User: The target is an ATP-binding protein, with this sequence: MLKKIVIIGPESTGKSSLCKKLAEYFKTVHVDEFARQYLIANGTDYTYGELLTIAKGQINLEEEVIGTLITDYRLPTTEKPRIPNSKPQTSNSKLQTSNPKPLFIDTDMYVMKVWCEFVFNKCHQWILDKIVERQYDLYLLCDIDLPWVKDELREYPDIESRKKLYDYYEDALINQAVPWVKISGNYEERFLTAIKAVSVLLQK

The starting minibinder is: SERRRAIERQLERLQRRRAQFIAGLRRGEPRDDIVRRLGQRHLDGMTPEQVIRFFDKSIANFRRRLAEL

The two are predicted to dock like this:
Amino acid sequence: MLKKIVIIGPESTGKSSLCKKLAEYFKTVHVDEFARQYLIANGTDYTYGELLTIAKGQINLEEEVIGTLITDYRLPTTEKPRIPNSKPQTSNSKLQTSNPKPLFIDTDMYVMKVWCEFVFNKCHQWILDKIVERQYDLYLLCDIDLPWVKDELREYPDIESRKKLYDYYEDALINQAVPWVKISGNYEERFLTAIKAVSVLLQK
Amino acid sequence: SERRRAIERQLERLQRRRAQFIAGLRRGEPRDDIVRRLGQRHLDGMTPEQVIRFFDKSIANFRRRLAEL
């Protein structure tokens, strides 16, 4: 069964770097934050409506990447454990695999909800529907204890705003039932903590 | 075990919050007032149906975690 790990956190918390490094370590793929490419192409003076466009773009990107994993998962392999007696003519139409690769996702609809509310004091019903509908296996919450790094696309570089955003994300995770782990410390400590949490998930 | 008891406490709290939300709706309280009174800001903006579905999804997730112990 495909395990989906979501990385969330405020700006400049190493979220995207961690997501990419985890995908490399576990030899799998990741889903980028759609907002970055959208804002590069369309400008940073977005409207409330454009946040819905970004949210839809994020979900579409996630589903596209999942589709590539399912396709790869179904590819025939020469290492497939041989079941010589059970070789029906239709066995090539359904692949059996024992260890699907995990998927690492940079940002989800909790982040989009917080973004809508922080800037516009409201949220699109479509985003709220997706929060209720979607299921993940683990959340990794990136703490704000890394030094701030300038990013021209980020709006809230100050520690107070990042702390407030972090508190919103933590509140959401405390009040839901999917396991989550706080990721803090320097870059190496964060990576090791994340590897441990993901490895525990995959052993289930 | 200690892990089992912790999940059971979370499930009981969640079931109580669900019941309190429904009771508030039956008394005619506005949804936002109930959500605020219960300290459930992560549900801001949700319709009553969305709130109930969120609680039910969370209850199902905790029950699945108990079954996996």

Advisor: All structures and outcomes here are computational predictions, not experimental measurements.

User: What happens with serine in place of Gln50 and methionine in place of Ser58, in the binder's third helix?

Advisor: Gln50 hydrogen-bonds to target Gln125 and Asp129, while Ser58 grazes target Gln176 and Ala177. The variant ranks far lower than the start. Met58 packs against that second pair, but Ser50 loses both bonds, probably for lack of reach.

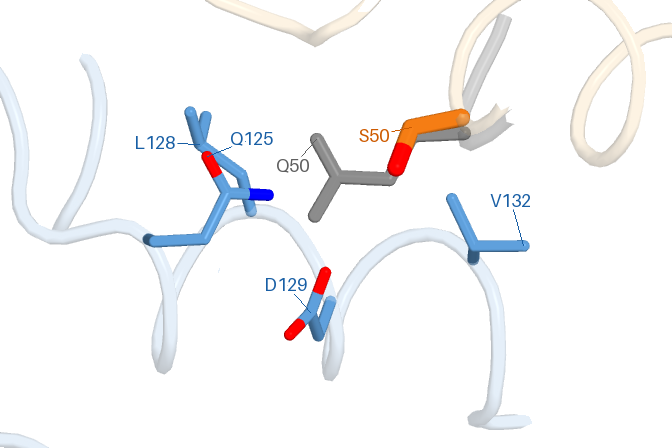
Serine in place of Gln50 near target Gln125 and Asp129, with the old side chain gray, the new orange and the target blue. Dashes in these pictures mark polar contacts in a single prediction; a bond that most other predictions lack is treated as absent in the text.

User: And phenylalanine in place of Arg53, with arginine in place of Phe62?

Advisor: These third-helix residues rest on target Val132 and Ala177, respectively. The pair ranks far lower, and no reliable pose emerges to explain why.

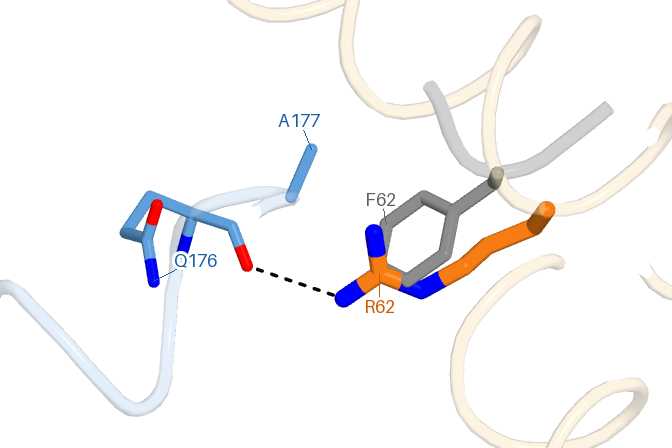
Arginine in place of Phe62, near target Gln176 and Ala177.

User: What about glutamine in place of Arg26 and arginine in place of Gln50?

Advisor: Arg26, in the first helix, has no lasting target contact; Gln50 bonds to target Gln125 and Asp129. This variant ranks far lower, and its placement is too uncertain to interpret.

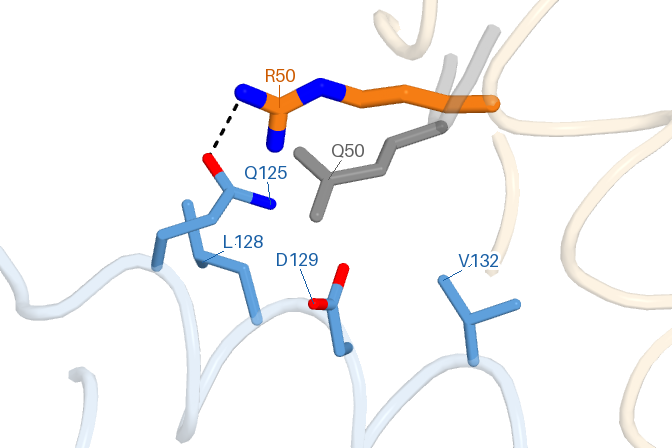
Arginine in place of Gln50, near target Gln125 and Asp129.

User: In the binder's loop, how do histidine in place of Asp44 and tyrosine in place of Met46 fare?

Advisor: Asp44 brushes target Lys113, Glu117 and Leu128, and Met46 lies against target Leu128 and Val132. Together the substitutions rank far lower, without a dependable pose. Tyrosine may fit this hydrophobic patch less well than flexible methionine, though histidine could also be responsible.

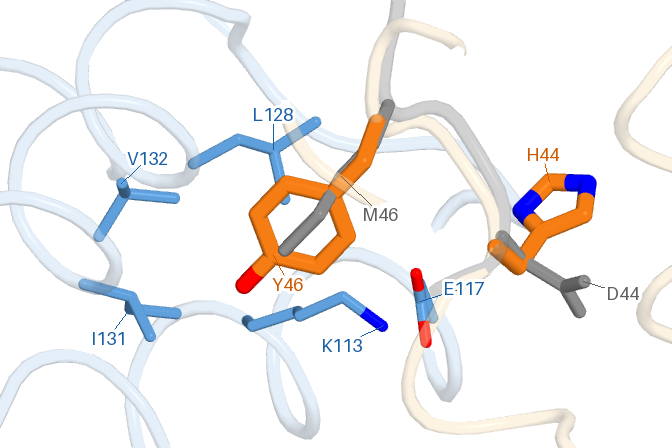
Histidine and tyrosine in place of Asp44 and Met46, near target Lys113, Leu128 and Val132.

User: What does valine in place of Arg53 do?

Advisor: Arg53 leans on target Val132. Valine ranks far lower. It keeps that contact, but other binder residues lose contacts with target Tyr168 and Ile131, suggesting an indirect effect on how the binder sits.

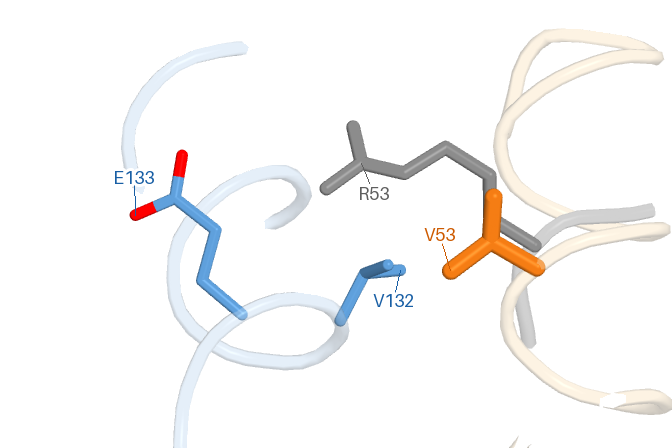
Valine in place of Arg53, beside target Val132 and Glu133.

User: And glutamine in place of Arg65?

Advisor: Late in the third helix, Arg65 hydrogen-bonds to the target's Ala177 backbone and touches its Pro179. This variant ranks far higher and becomes the current lead. Glutamine keeps only the bond, while binder Met46 gains target Ile131 and some other contacts disappear. A shorter, neutral donor may suit this nonpolar edge, but the contacts do not explain so large a gain.

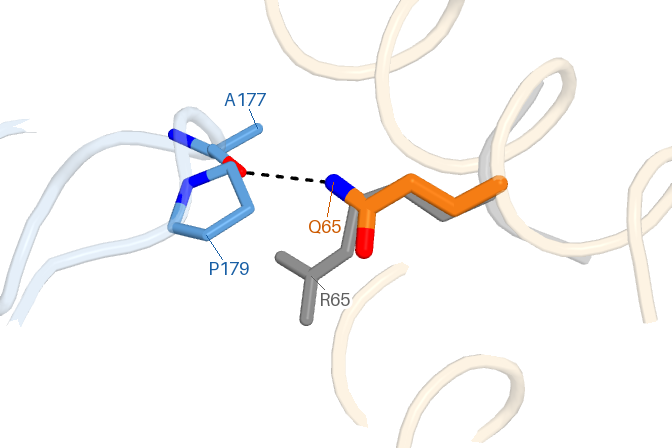
Glutamine in place of Arg65, beside target Ala177 and Pro179.

User: How about asparagine in place of His42?

Advisor: From the loop, His42 contacts target Tyr110, Ala172 and Asn175, and its backbone bonds to target Lys113. The ranking is about level with the current lead, so His42 stays. Asparagine retains the Lys113 and Ala172 contacts and bonds to the Asn175 backbone, perhaps offsetting the lost ring.

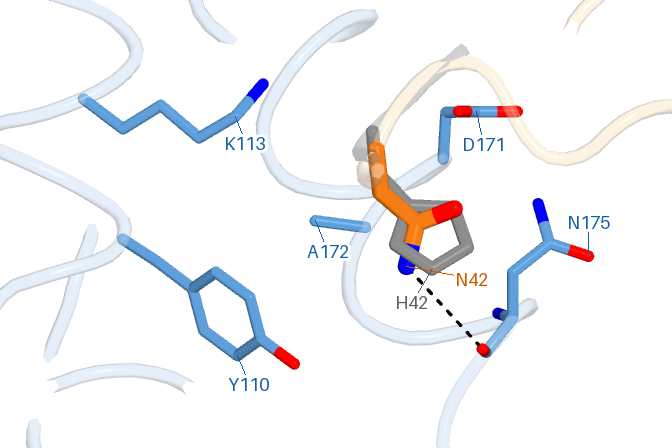
Asparagine in place of His42, among target Tyr110, Lys113, Ala172 and Asn175.

User: What about tyrosine in place of Phe54 with phenylalanine in place of Lys57?

Advisor: In the third helix, Phe54 meets target Gln176, and Lys57 bonds to the target backbone at Val132 and Glu133. The combination ranks far lower. Tyr54 only skims the surface, and Phe57 rests on target Gln135 without those bonds. Either loss could contribute.

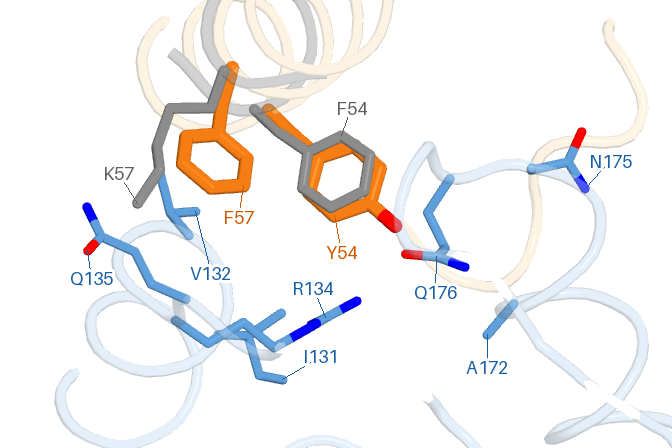
Tyrosine and phenylalanine in place of Phe54 and Lys57, near target Val132, Gln135 and Gln176.

User: And arginine in place of Gln50 by itself?

Advisor: Gln50 links target Gln125 and Asp129. Arginine ranks far lower, despite forming a salt bridge with Asp129. Binder Gly45 also loses its backbone bond to Gln125, so the larger, charged side chain may unsettle the loop.

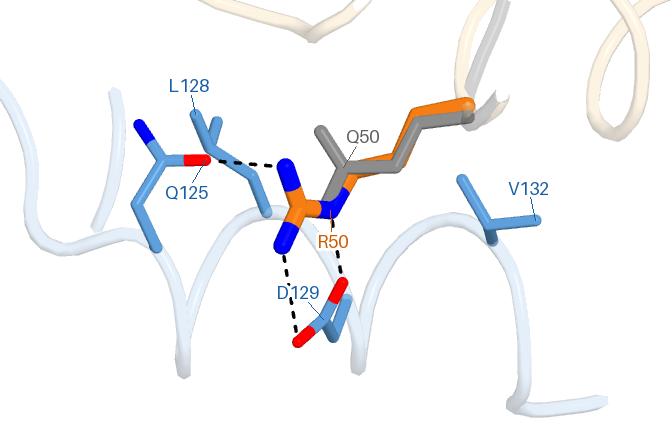
Arginine in place of Gln50, facing target Gln125 and Asp129.

User: What comes of phenylalanine in place of Leu14 and threonine in place of Asp44?

Advisor: Leu14, in the first helix, has no consistent target contact, and Asp44 only brushes the area around target Lys113 and Glu117. The variant ranks higher, so both substitutions join Gln65 in the current lead. Phe14 packs against target Asn175 and Gln176, while Thr44 bonds to Lys113 through both backbone and side chain. Binder Arg13 and Gly39 gain bonds to Asn175. The broader interface plausibly helps, but neither substitution can be credited alone.

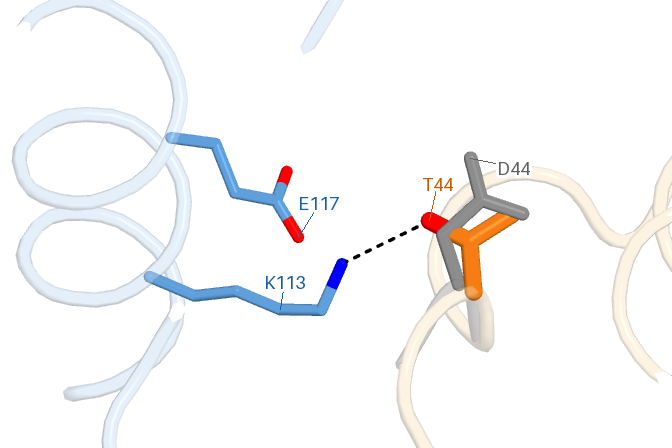
Threonine in place of Asp44, beside target Lys113 and Glu117.

User: And phenylalanine in place of Ser58?

Advisor: Ser58 just reaches target Ala177. With phenylalanine, the design ranks lower. The ring covers target Gln176, Ala177 and Val178, but binder Arg13 and Phe14 lose target Asn175, suggesting that the bulk displaces useful contacts.

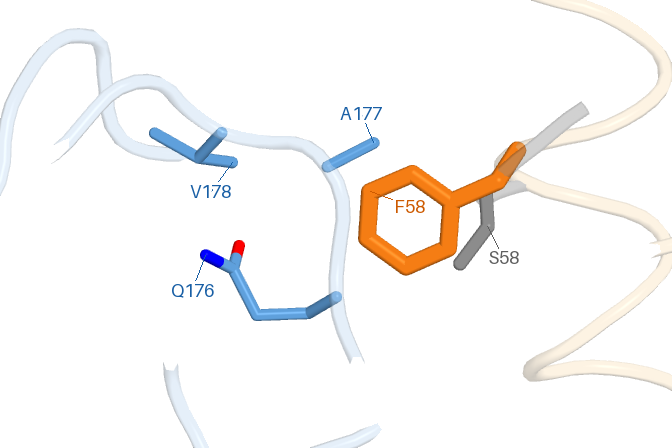
Phenylalanine in place of Ser58, near target Gln176, Ala177 and Val178.

User: How does asparagine in place of His42 do alongside isoleucine in place of Lys57?

Advisor: His42 contacts target Tyr110, Lys113, Ala172 and Asn175; Lys57 now lies against target Val132 and Glu133. The rank hardly moves, and neither substitution is kept. Asn42 reproduces histidine's contacts and Ile57 retains Val132, so a positive charge at 57 seems dispensable.

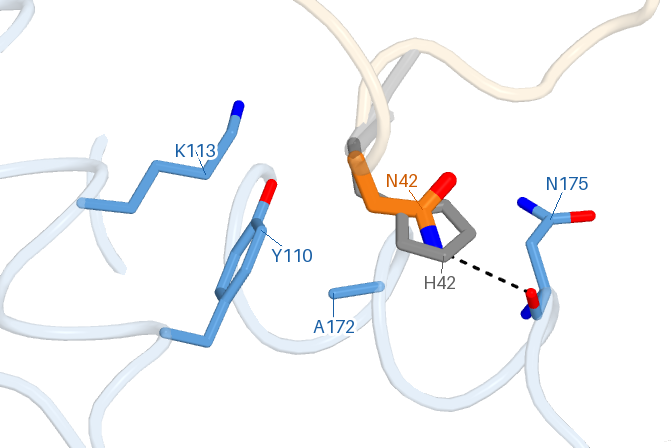
Asparagine in place of His42, near target Tyr110, Lys113 and Ala172.

User: What about tyrosine in place of Gln65?

Advisor: Gln65 bonds to the target's Ala177 backbone. Tyrosine ranks about the same, leaving Gln65 in place. It preserves the bond and adds packing on Ala177, apparently to little benefit.

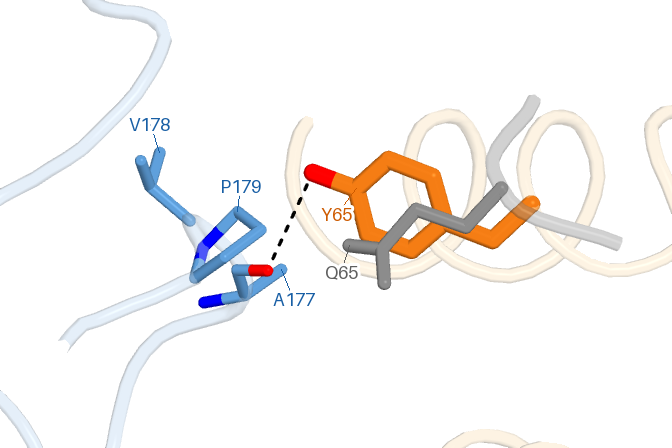
Tyrosine in place of Gln65, near target Ala177, Val178 and Pro179.

User: And lysine in place of Met46, plus asparagine in place of Phe54?

Advisor: Met46 covers target Leu128, Ile131 and Val132, and Phe54 rests on target Gln176. This variant ranks far lower. The binder shifts, Lys46 forms a salt bridge with target Asp129, and Asn54 scarcely reaches Val132. Lost nonpolar packing at either position is a likely cause.

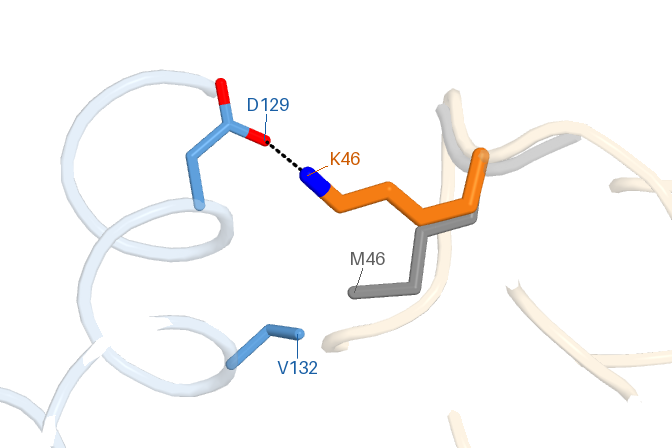
Lysine in place of Met46 near target Asp129 and Val132, with the old binder overlaid on the new pose.

User: What follows from glutamate in place of His42 and tyrosine in place of Asn61?

Advisor: His42 sits on target Tyr110 and Ala172 and bonds to target Lys113 and Asn175; third-helix Asn61 touches target Ala177. The pair ranks lower. Both new residues keep the packing, but position 42 loses its two hydrogen bonds, which may contribute to the drop.

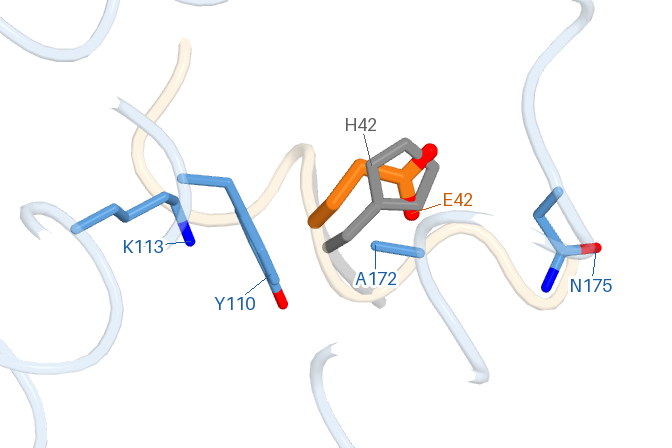
Glutamate in place of His42, among target Tyr110, Lys113, Ala172 and Asn175.

User: How about tyrosine in place of Gln40?

Advisor: This loop residue lightly touches target Asn175. The ranking is essentially unchanged, and Gln40 stays. Tyrosine packs against Asn175 while binder Arg17 loses its bond there, possibly an even trade.

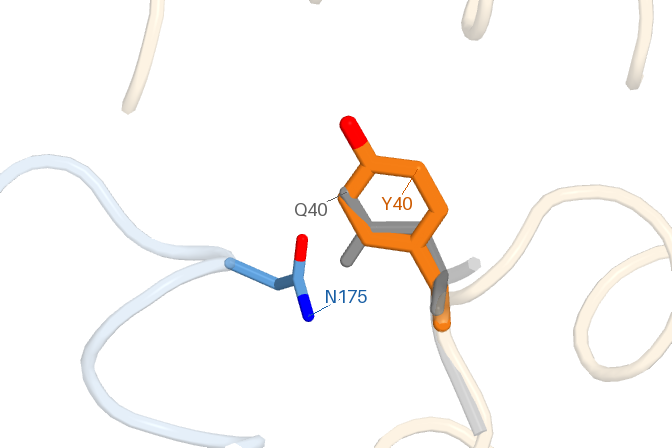
Tyrosine in place of Gln40, beside target Asn175.

User: And arginine in place of both Phe14 and Gln50?

Advisor: Phe14 lies on target Asn175 and Gln176, and Gln50 bonds to target Gln125 and Asp129. The result ranks far lower. Arg14 keeps Asn175 and bonds to the target's Ile174 backbone, while Arg50 pairs with Asp129 and touches target Val132. Given its earlier effect alone, Arg50 may account for the fall.

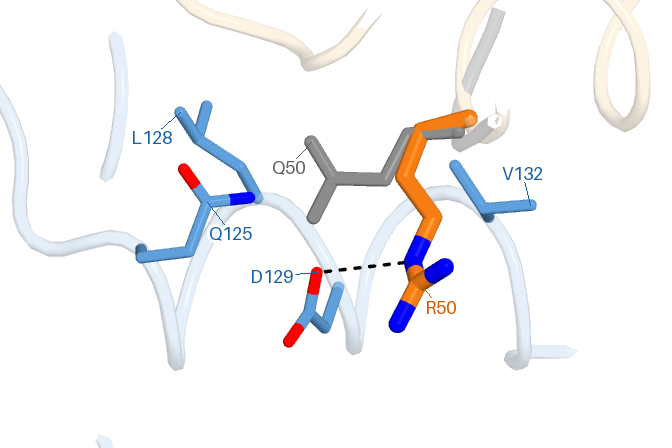
Arginine in place of Gln50, near target Asp129 and Val132.

User: What about methionine in place of Gln50?

Advisor: Gln50 again starts with its bonds to target Gln125 and Asp129. Methionine ranks about equally and is not carried forward. It packs against target Leu128 and Asp129, and binder Arg53 gains a salt bridge to Asp129. These contacts apparently make up for glutamine's bonds.

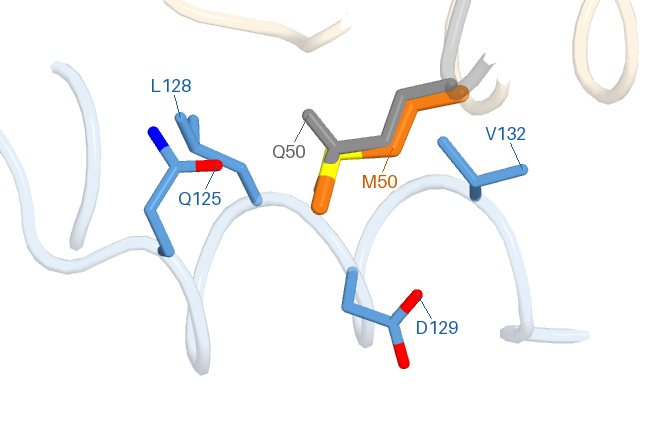
Methionine in place of Gln50, near target Gln125, Leu128 and Asp129.

User: Which design is best overall, and what does this target want?

Advisor: The design carrying Phe14, Thr44 and Gln65 is best, ranking far higher than the start with a confidently predicted interface: SERRRAIERQLERFQRRRAQFIAGLRRGEPRDDIVRRLGQRHLTGMTPEQVIRFFDKSIANFRRQLAEL

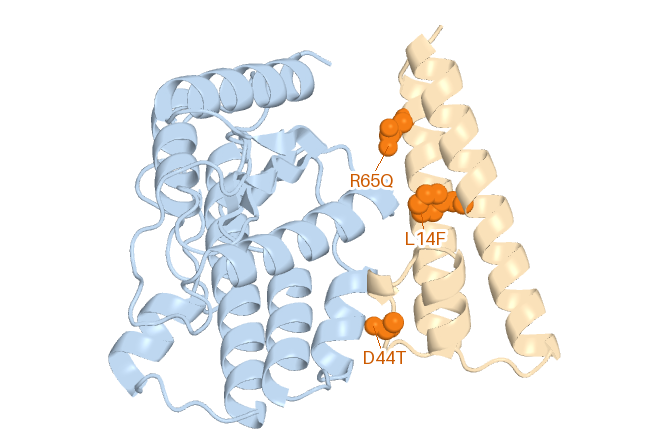
The final complex, with the target pale blue, the binder pale orange and the substituted side chains as orange spheres.

In the binder's loop, the predictions favor methionine at 46 on the target's hydrophobic Leu128, Ile131 and Val132, and histidine or asparagine at 42, bonding to target Lys113 and Asn175. Threonine at 44 and phenylalanine at 14 are favored as a pair.

Along the third helix, they favor a neutral, flexible glutamine or methionine at 50, arginine over valine at 53, and a neutral hydrogen-bond donor, glutamine or tyrosine, at 65. Keeping Phe54 and Phe62 is prudent, although neither is varied alone.

They disfavor arginine at 50 or 65, a bulky ring at 58, and polar replacements at 46 and 54 together. A new salt bridge to target Asp129 is not enough by itself to improve predicted binding.